The target was cellulose synthase from Enterobacteriaceae, represented by this sequence, possibly just one domain: MNDQQLLQYYQHQQTQSGWFSLIHVMIESMVANVGEAQSRSFLVQMGDSLGERFPLALAHTVGELEAQINARLAAFNWGYIDIDASETAIRIAHTALPIPPEESKQMAWNHAFSAVLEGLYARWLREQGGKSHVSLWREASPSATVIHFRYQNNQ

The starting binder was a nanobody: QVQLVESGGGLVQAGDSLRLSCAASGRTFSTYAMGWFRQALGKEREFVAVINANGLFAYYTDSVKGRFTISRDNAKNTVYLQMNSLKPEDTAVYYCARARRTDLFLVTAEEDYAYWGQGTQVTVSS

Here is the predicted structure of the unmutated complex.
Amino acid sequence: MNDQQLLQYYQHQQTQSGWFSLIHVMIESMVANVGEAQSRSFLVQMGDSLGERFPLALAHTVGELEAQINARLAAFNWGYIDIDASETAIRIAHTALPIPPEESKQMAWNHAFSAVLEGLYARWLREQGGKSHVSLWREASPSATVIHFRYQNNQ
Amino acid sequence: QVQLVESGGGLVQAGDSLRLSCAASGRTFSTYAMGWFRQALGKEREFVAVINANGLFAYYTDSVKGRFTISRDNAKNTVYLQMNSLKPEDTAVYYCARARRTDLFLVTAEEDYAYWGQGTQVTVSS
């Protein structure tokens, strides 16, 4: 990492700290006013809107799809992913999620941010040719900074 | 050695539907993307549709989007092309093809495909 990349990293961290706190309070207020179920639905739709705003190019390989997603996530400072394709599913392991410093708030943030990511990844995969009957959902998270998603026929 | 055999072609009227099938031989069908191409008389063969190895993703040429649906059944080593609202310009020999490599996803170029069927004629009268 060169000196300009390190400086950009520090500037990004400081700005995100202030905006991160505001977004966290907004999410808490949303949940308090309309409940978790409706908040989750809105957060998924926000993720879908982000995917519409930041579309991907058609990928020729799974590795190209992974690289394109990782380029977008790097620009957001939202960590990175690994994609694994099996006979029945696509799995996305999202690593190095931003988290709040207060441990007591990390679970609520994880759930809220994962809802945004569900919408984002569902939109991106659909635009890559994902069929209408295929669903994306979050699997159990191994930690506060790692979330696993599965894309598979739910029927 | 991979063999691909198309079936289901025929003569139909505009607005009708047809379903093409492509039976594949071999043990590794499920690891490859599969495509449909077509060639009208006097024209170059053109891409129609592709489905990825596990069947969760598909891509179509613009002229068939919304009318044609590609699907696959990996247990039966078969890929399908459901063709609805057929038009006279859909008249062609339809070819099933298998992608050259297992890492290819939704590829549309002929050079990305290694094995081809003999084709099945689809004729749509006005």
């Amino acid at each position: 990492m060169n000196d300009q990349q390190l400086l950009q990293y520090y500037q990004h961290q400081q700005t995100q700290s202030g905006w991160f706190s505001l977004i966290h309070v907004m999410i808490e207020s949303m949940v308090a006013n309309v409940g978790e179920a409706q908040s989750r639905s809105f957060l998924v739709q926000m993720g879908d809107s982000l995917g519409e705003r930041f579309p991907l190019a058609l990928a020729h390989t799974v590795g190209e799809l992974e690289a394109q997603i990782n380029a977008r996530l790097a620009a957001f400072n939202w960590g990175y992913i690994d994609i694994d394709a099996s006979e029945t599913a696509i799995r996305i392991a999202h690593t190095a999620l931003p988290i709040p410093p207060e441990e007591s708030k990390q679970m609520a943030w994880n759930h809220a941010f994962s809802a945004v990511l569900e919408g984002l990844y569902a939109r991106w995969l659909r635009e890559q040719g994902g069929k209408s009957h295929v669903s994306l959902w979050r699997e159990a998270s191994p930690s506060a900074t790692v979330i696993h998603f599965r894309y598979q026929n739910n029927q | 050695q991979v063999q691909l055999v198309e079936s289901g072609g025929g003569l139909v009227q505009a607005g009708d539907s047809l379903r093409l099938s492509c039976a594949a031989s071999g043990r590794t069908f499920s690891t490859y993307a599969m495509g449909w191409f077509r060639q009208a008389l006097g024209k170059e063969r053109e891409f129609v549709a592709v489905i990825n190895a596990n069947g969760l993703f598909a891509y179509y040429t613009d002229s068939v989007k919304g009318r044609f649906t590609i699907s696959r059944d990996n247990a039966k080593n078969t890929v399908y092309l459901q063709m609805n609202s057929l038009k006279p310009e859909d008249t062609a020999v339809y070819y099933c093809a298998r992608a050259r490599r297992t890492d290819l996803f939704l590829v549309t170029a002929e050079e990305d495909y290694a094995y081809w069927g003999q084709g099945t004629q689809v004729t749509v009268s006005s």

The site brought together the target's Leu58–Thr61 loop and following helix, the turn around Glu87, and the Gly129–Lys131 loop with its neighbouring helix and strands. The nanobody met it mainly through CDR2 and CDR3. Numbering runs sequentially along each chain, without an antibody scheme.

All structures and binding changes here were computed, not observed. Each variant was compared with the template, the best design up to that point.

## Phe105→Leu

We began in CDR3, where Phe105 rested against the target's Thr61 and Val62 and made a backbone hydrogen bond with His60. Carrying Phe105→Leu, the binder was predicted to attach less firmly. Leucine kept the hydrogen bond and the Thr61 contact but lost Val62, suggesting that the larger ring covered this patch better.

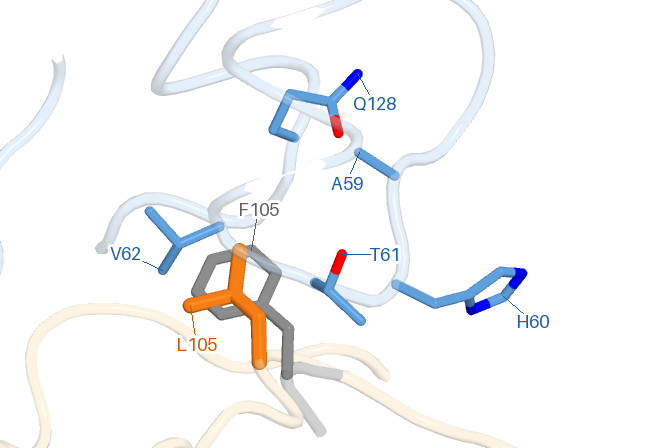
Phe105→Leu beside the target's His60, Thr61 and Val62, with the old side chain gray, the new one orange and target residues blue. In every panel, a dashed line is a polar contact in that particular model; the text goes by what most predictions agree on, which may be fewer bonds.

## Ala58→Asp

In CDR2, Ala58 was hydrogen-bonded backbone to backbone with the target's Gly129. The Ala58→Asp variant, modelled in complex, seemed no different as a binder, so alanine stayed. Aspartate preserved that bond and formed a salt bridge with the target's Lys131. Perhaps the ion pair only repaid the cost of stripping water from the charges.

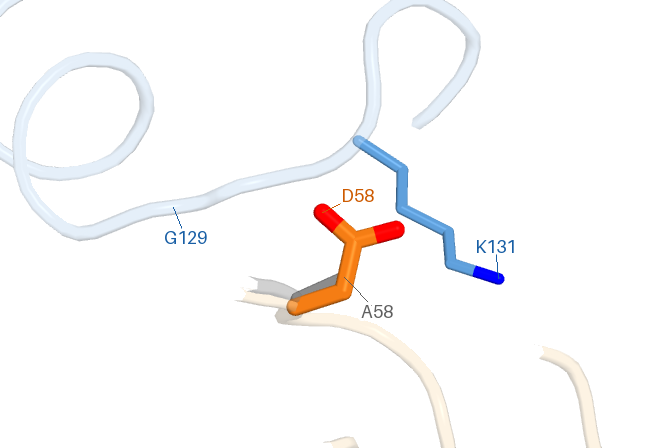
Ala58→Asp with the target's Gly129 and Lys131.

## Phe105→Asn

Next, the binder's Phe105 gave up its ring, which lay on the target's Thr61 and Val62, for a small amide. The Phe105→Asn swap sharply decreased predicted affinity, and the binder could no longer be placed reliably. Together with the leucine result, this suggested a need for both bulk and nonpolar surface.

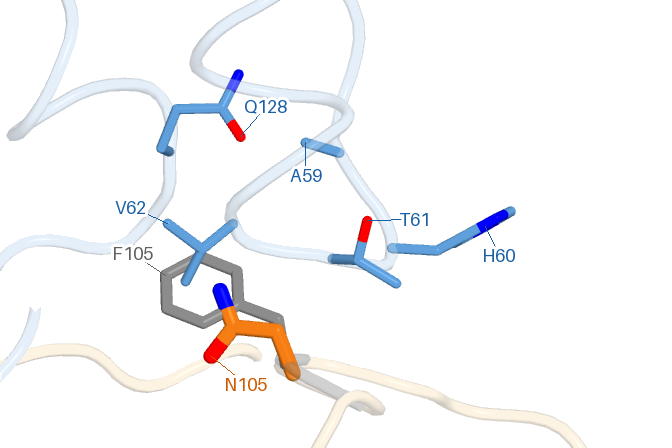
Phe105→Asn overlaid on the template's pose, near the target's His60, Thr61 and Val62.

## Asn54→Tyr

Asn54, in CDR2, hydrogen-bonded to the backbone of the target's Ser86 and leaned on Glu87. The Asn54→Tyr variant was expected to bind far less avidly than the template. No trustworthy arrangement emerged, possibly because a bulky ring could not fit where the short amide had met the target's backbone.

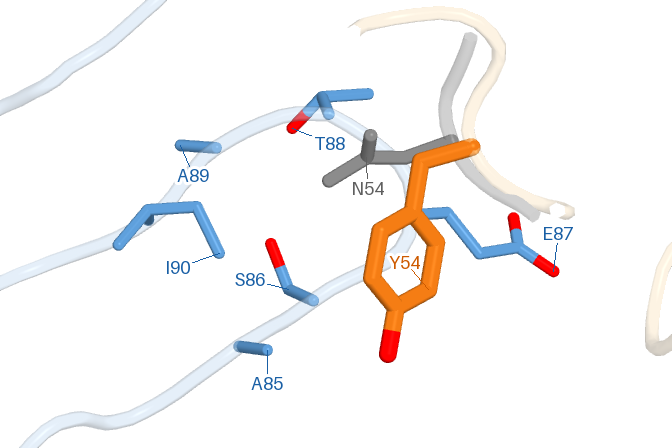
Asn54→Tyr beside the target's Ser86, Glu87 and Thr88.

## Tyr59→His

The binder's Tyr59, also in CDR2, lay against the target's Leu58. As a variant of the template, Tyr59→His was a stronger binder in the model, and it became the new template. Yet histidine only grazed Leu58, so the contacts did not explain the gain.

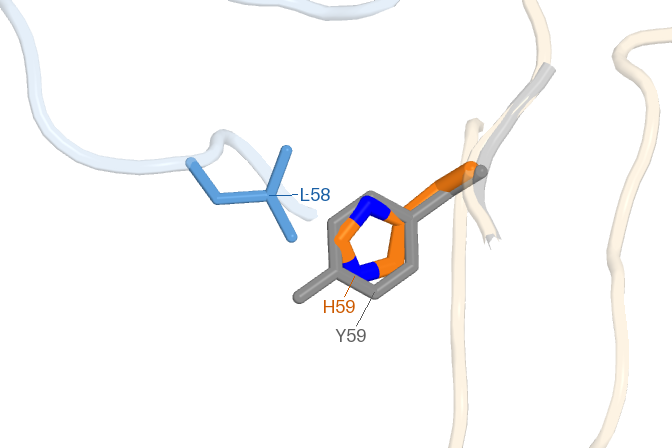
Tyr59→His next to the target's Leu58.

## Thr102→Asn, Leu104→Ser and Ala109→Ser

These swaps all fell in CDR3. Leu104 had brushed the target's His60 and Thr61, while Thr102 and Ala109 had no lasting contacts. This form of the binder was predicted to grip about as tightly, and it was set aside.

Ser104 skimmed His60, and the other new residues stayed clear of the target. Nearby, the binder's Phe105 picked up the target's Ala59 and Leu65, and its Leu106 picked up Leu58. Extra contacts, then, did not guarantee a better prediction.

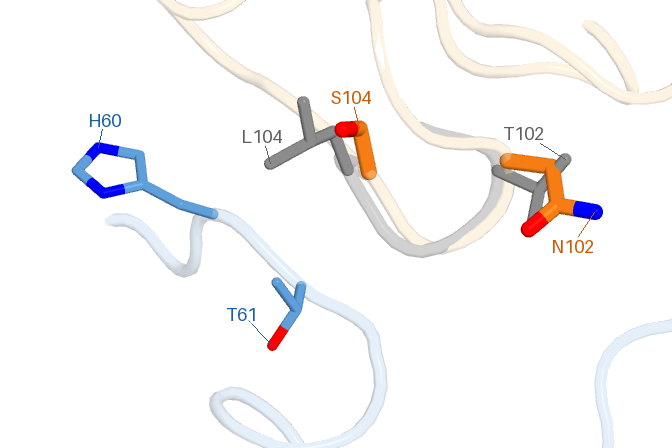
Leu104→Ser and Thr102→Asn, with the target's His60 and Thr61.

## Asn52→Ser, Leu104→Ser and Val107→Gly

Asn52, in CDR2, had no steady partner on the target. In CDR3, Leu104 lightly touched the target's His60 and Thr61, and Val107 sat against His60. Carrying all three swaps, the binder was predicted to attach more firmly, and this variant became the template.

Ser52 still lacked a partner, Ser104 grazed the target's His60 to Val62, and Gly107 only brushed His60. Elsewhere, the binder's Ser30 gained a hydrogen bond to the target's Glu87, its Asp103 a backbone bond with Val62, and its Phe105 a contact with Ala59. Framework residue Ile70 lost its backbone bond to the target's Lys131. Smaller side chains may have let CDR3 settle closer, but no single swap could be credited.

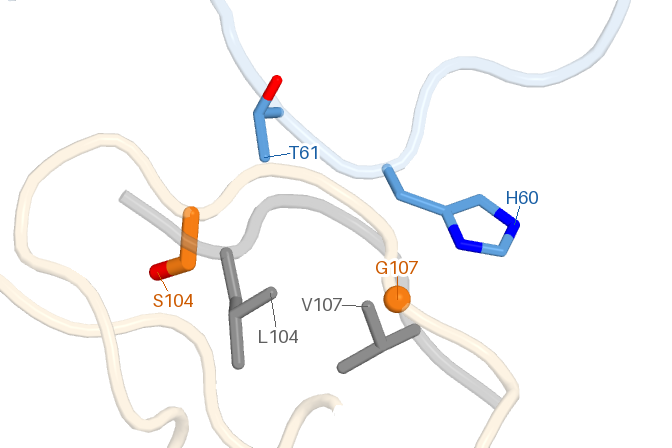
Leu104→Ser and Val107→Gly beside the target's His60 and Thr61.

## Thr102→Asn

The binder's Thr102, which made no persistent contact, was now changed alone. Modelled with the target, the Thr102→Asn variant seemed no different and was not kept. Asparagine also stayed off the target, as one might expect at a position outside the interface.

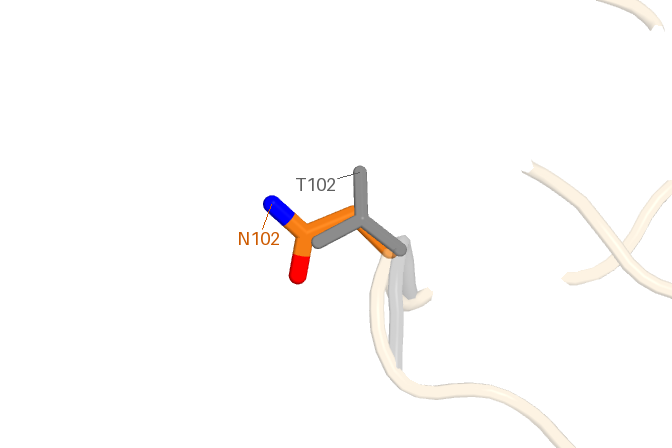
Thr102→Asn, with no target residue near enough to draw.

## Asn54→Lys

Here a positive charge replaced the binder's Asn54, the residue bonded to the target's Ser86 backbone and touching Glu87. The Asn54→Lys swap greatly decreased computed affinity and left the binding position uncertain. Any attraction to Glu87 apparently could not make up for losing the compact amide.

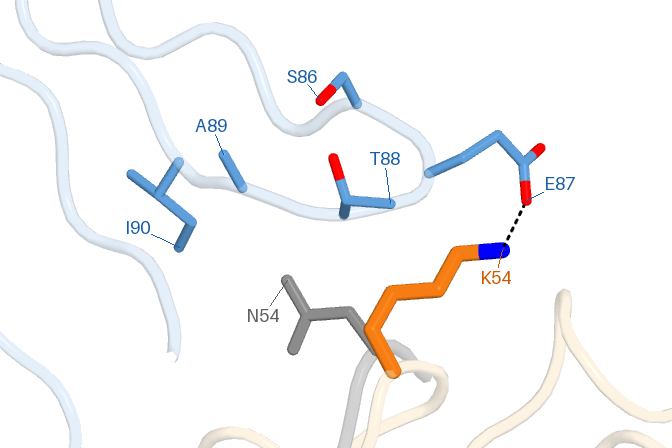
Asn54→Lys near the target's Ser86, Glu87 and Thr88.

## Ser30→Tyr

In CDR1, Ser30 offered a hydrogen bond to the target's Glu87. The Ser30→Tyr variant was expected to bind much as the template did, so serine remained. Tyrosine lay against Glu87 without that bond, suggesting that the bond was worth little or that the ring compensated.

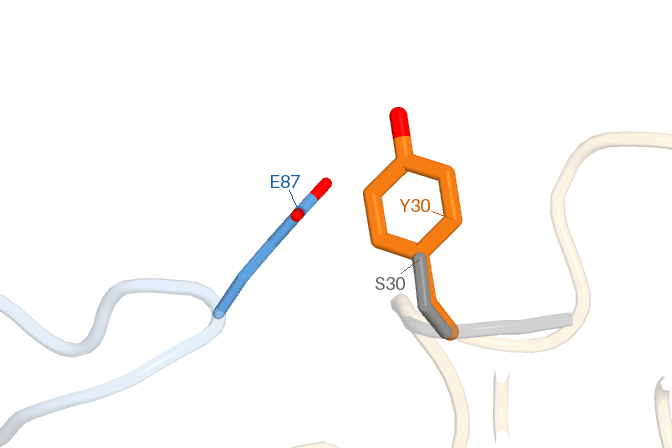
Ser30→Tyr with the target's Glu87.

## Ser30→Thr

Another swap at the binder's Ser30 added a methyl group beside the hydroxyl that reached the target's Glu87. As a variant of the template, Ser30→Thr was predicted to be about equally effective, and it was not adopted. Threonine retained the hydrogen bond, and this position seemed to have room to spare.

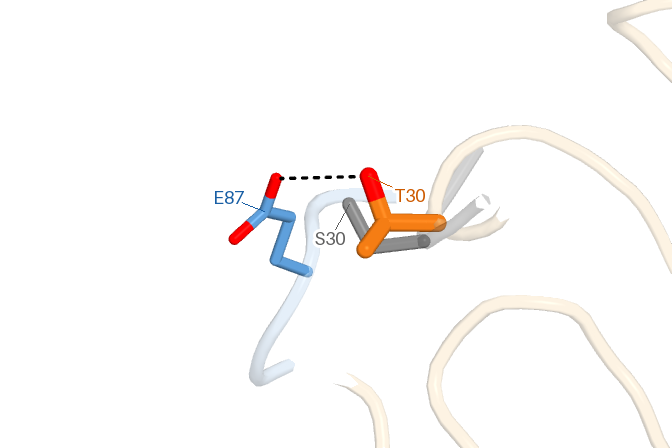
Ser30→Thr with the target's Glu87.

## Leu56→Phe, Phe57→Ser and Gly107→Arg

In CDR2, Leu56 nestled against the target's Ala89, Val134 and Tyr151, with a backbone bond to Lys131. Phe57 lay among the target's Ile90, Leu125, Gln128, Gly129, Gly130 and Tyr151. In CDR3, Gly107 just brushed the target's His60.

This form of the binder was predicted to grip far less tightly, and the model found no dependable placement for it. Removing the well-surrounded Phe57 ring was a plausible cause, although crowding from either enlarged residue could also have contributed.

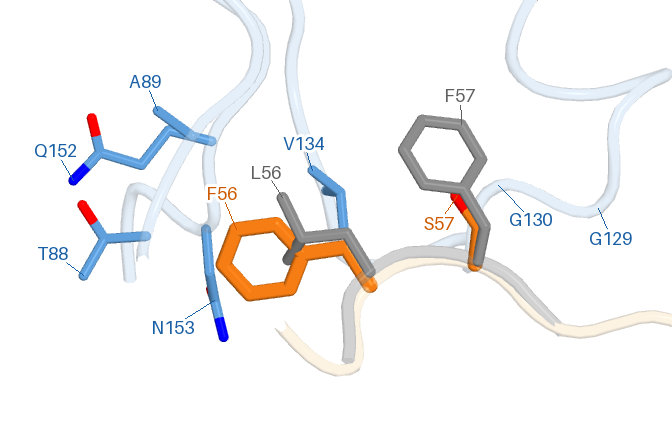
Phe57→Ser and Leu56→Phe overlaid on the template's pose, near the target's Ala89, Gly129, Gly130 and Val134.

## Asn54→Arg

Arginine, a versatile hydrogen-bond donor, next replaced the binder's Asn54 against the target's Ser86 and Glu87. Carrying Asn54→Arg, the binder was predicted to attach much less firmly, with no reliable pose. Tyrosine, lysine and arginine are all longer than asparagine, so size and hydrogen-bond geometry probably mattered more than charge.

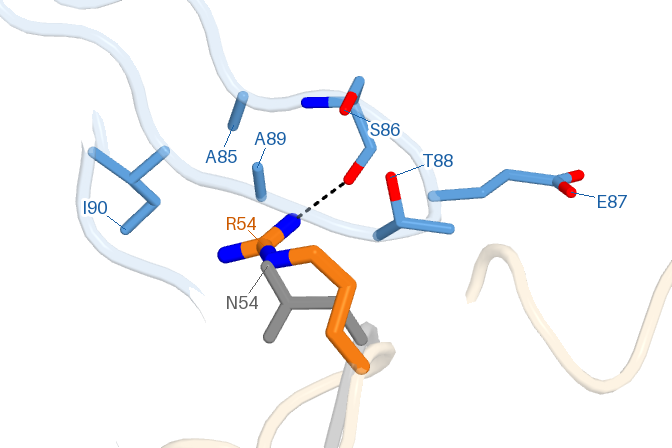
Asn54→Arg beside the target's Ser86, Glu87 and Thr88.

## Leu106→Gly

In CDR3, Leu106 rested on the target's Leu58 and made backbone hydrogen bonds with Ala59 and His60. The Leu106→Gly variant, once modelled, seemed a far weaker binder.

Glycine merely grazed His60, without the Leu58 contact or the backbone bonds. The binder's Ser104 and Phe105 made new contacts with His60, while Phe105 lost the target's Ala59. The leucine side chain had probably both buried nonpolar surface and held its own backbone in register.

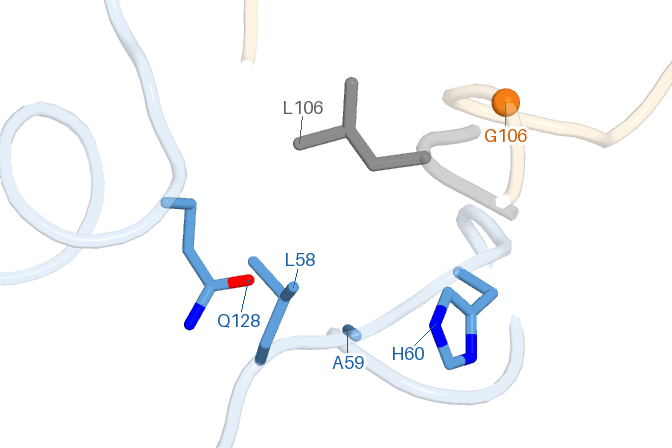
Leu106→Gly near the target's Leu58, Ala59 and His60.

## His59→Tyr, Gly107→Ser and Thr108→Leu

The binder's His59 now lay against the target's Leu58. In CDR3, Gly107 skimmed the target's His60, and Thr108 skimmed both Leu58 and His60. Together, these swaps decreased predicted affinity, and the template stood.

Tyr59 still met Leu58, Ser107 brushed His60, and Leu108 pressed on both. The binder's Ile70 regained its bond to the target's Lys131, and its Leu106 added one to His60. However, Leu106 lost the target's Leu58 and Ala59, and the binder's Asp103 lost Thr61. Leu108 may have displaced Leu106, though the swaps could not be separated, and one of them reversed an earlier gain.

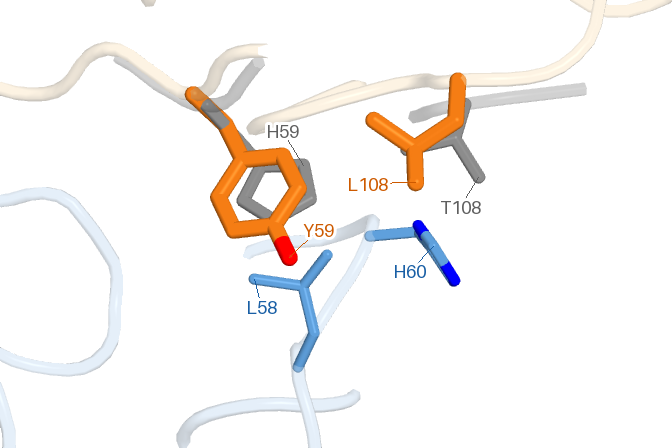
Thr108→Leu and His59→Tyr with the target's Leu58 and His60.

## Ala99→Asp

Ala99, near the start of CDR3, had no regular contact with the target. The Ala99→Asp variant was expected to bind more avidly, and it became the template. Aspartate made no steady contact either, but the binder's Arg101 now touched the target's Thr61, and its Ile70 recovered the backbone bond to Lys131. The effect was presumably indirect, perhaps through the shape of the loop.

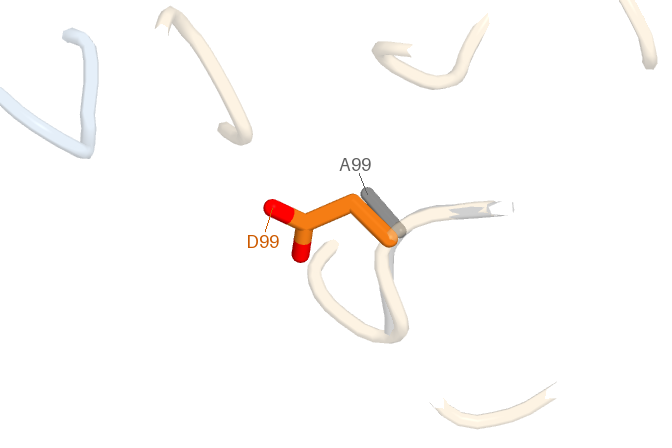
Ala99→Asp, with no target residue close enough to show.

## What the predictions favored

The best design carried Asn52→Ser, Tyr59→His, Ala99→Asp, Leu104→Ser and Val107→Gly. It had a confidently modelled interface and was predicted to bind far better than the starting nanobody.

Its sequence was: QVQLVESGGGLVQAGDSLRLSCAASGRTFSTYAMGWFRQALGKEREFVAVISANGLFAHYTDSVKGRFTISRDNAKNTVYLQMNSLKPEDTAVYYCARDRRTDSFLGTAEEDYAYWGQGTQVTVSS

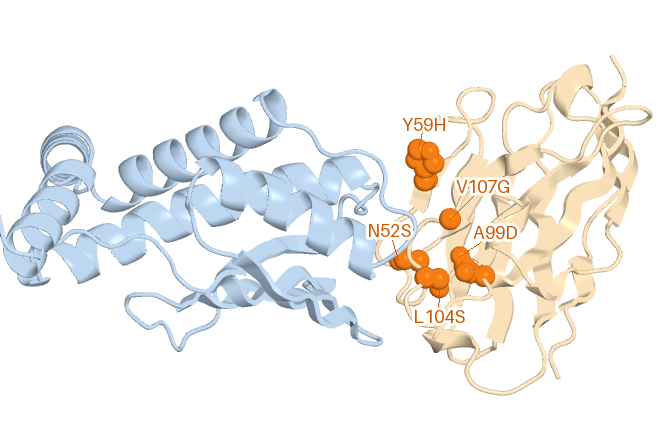
The final complex, with the target pale blue, the binder pale orange and side chains that differ from the start as orange spheres.

In CDR2, the predictions favored a compact asparagine at 54, bonding to the target's Ser86 backbone, and histidine over tyrosine at 59. They also supported keeping Leu56 and Phe57 on the nonpolar surface around the target's Tyr151, although these were only changed as part of a group.

In CDR3, they favored a large aromatic at 105 over the target's Thr61 and Val62, and a hydrophobic leucine at 106 against its Leu58, with both backbones bonded to its His60. Aspartate at 99 helped from outside the interface. Small residues at 104 and 107 were favored only in combination with Ser52, while binder positions 30, 58 and 102 tolerated the swaps tried.

The changes to avoid, by these predictions, were long or bulky side chains at binder position 54 and smaller ones at 105 or 106. Placing an opposite charge beside the target's Glu87 or Lys131 brought no predicted gain. The model preferred close-fitting side chains that left the backbone hydrogen bonds in place.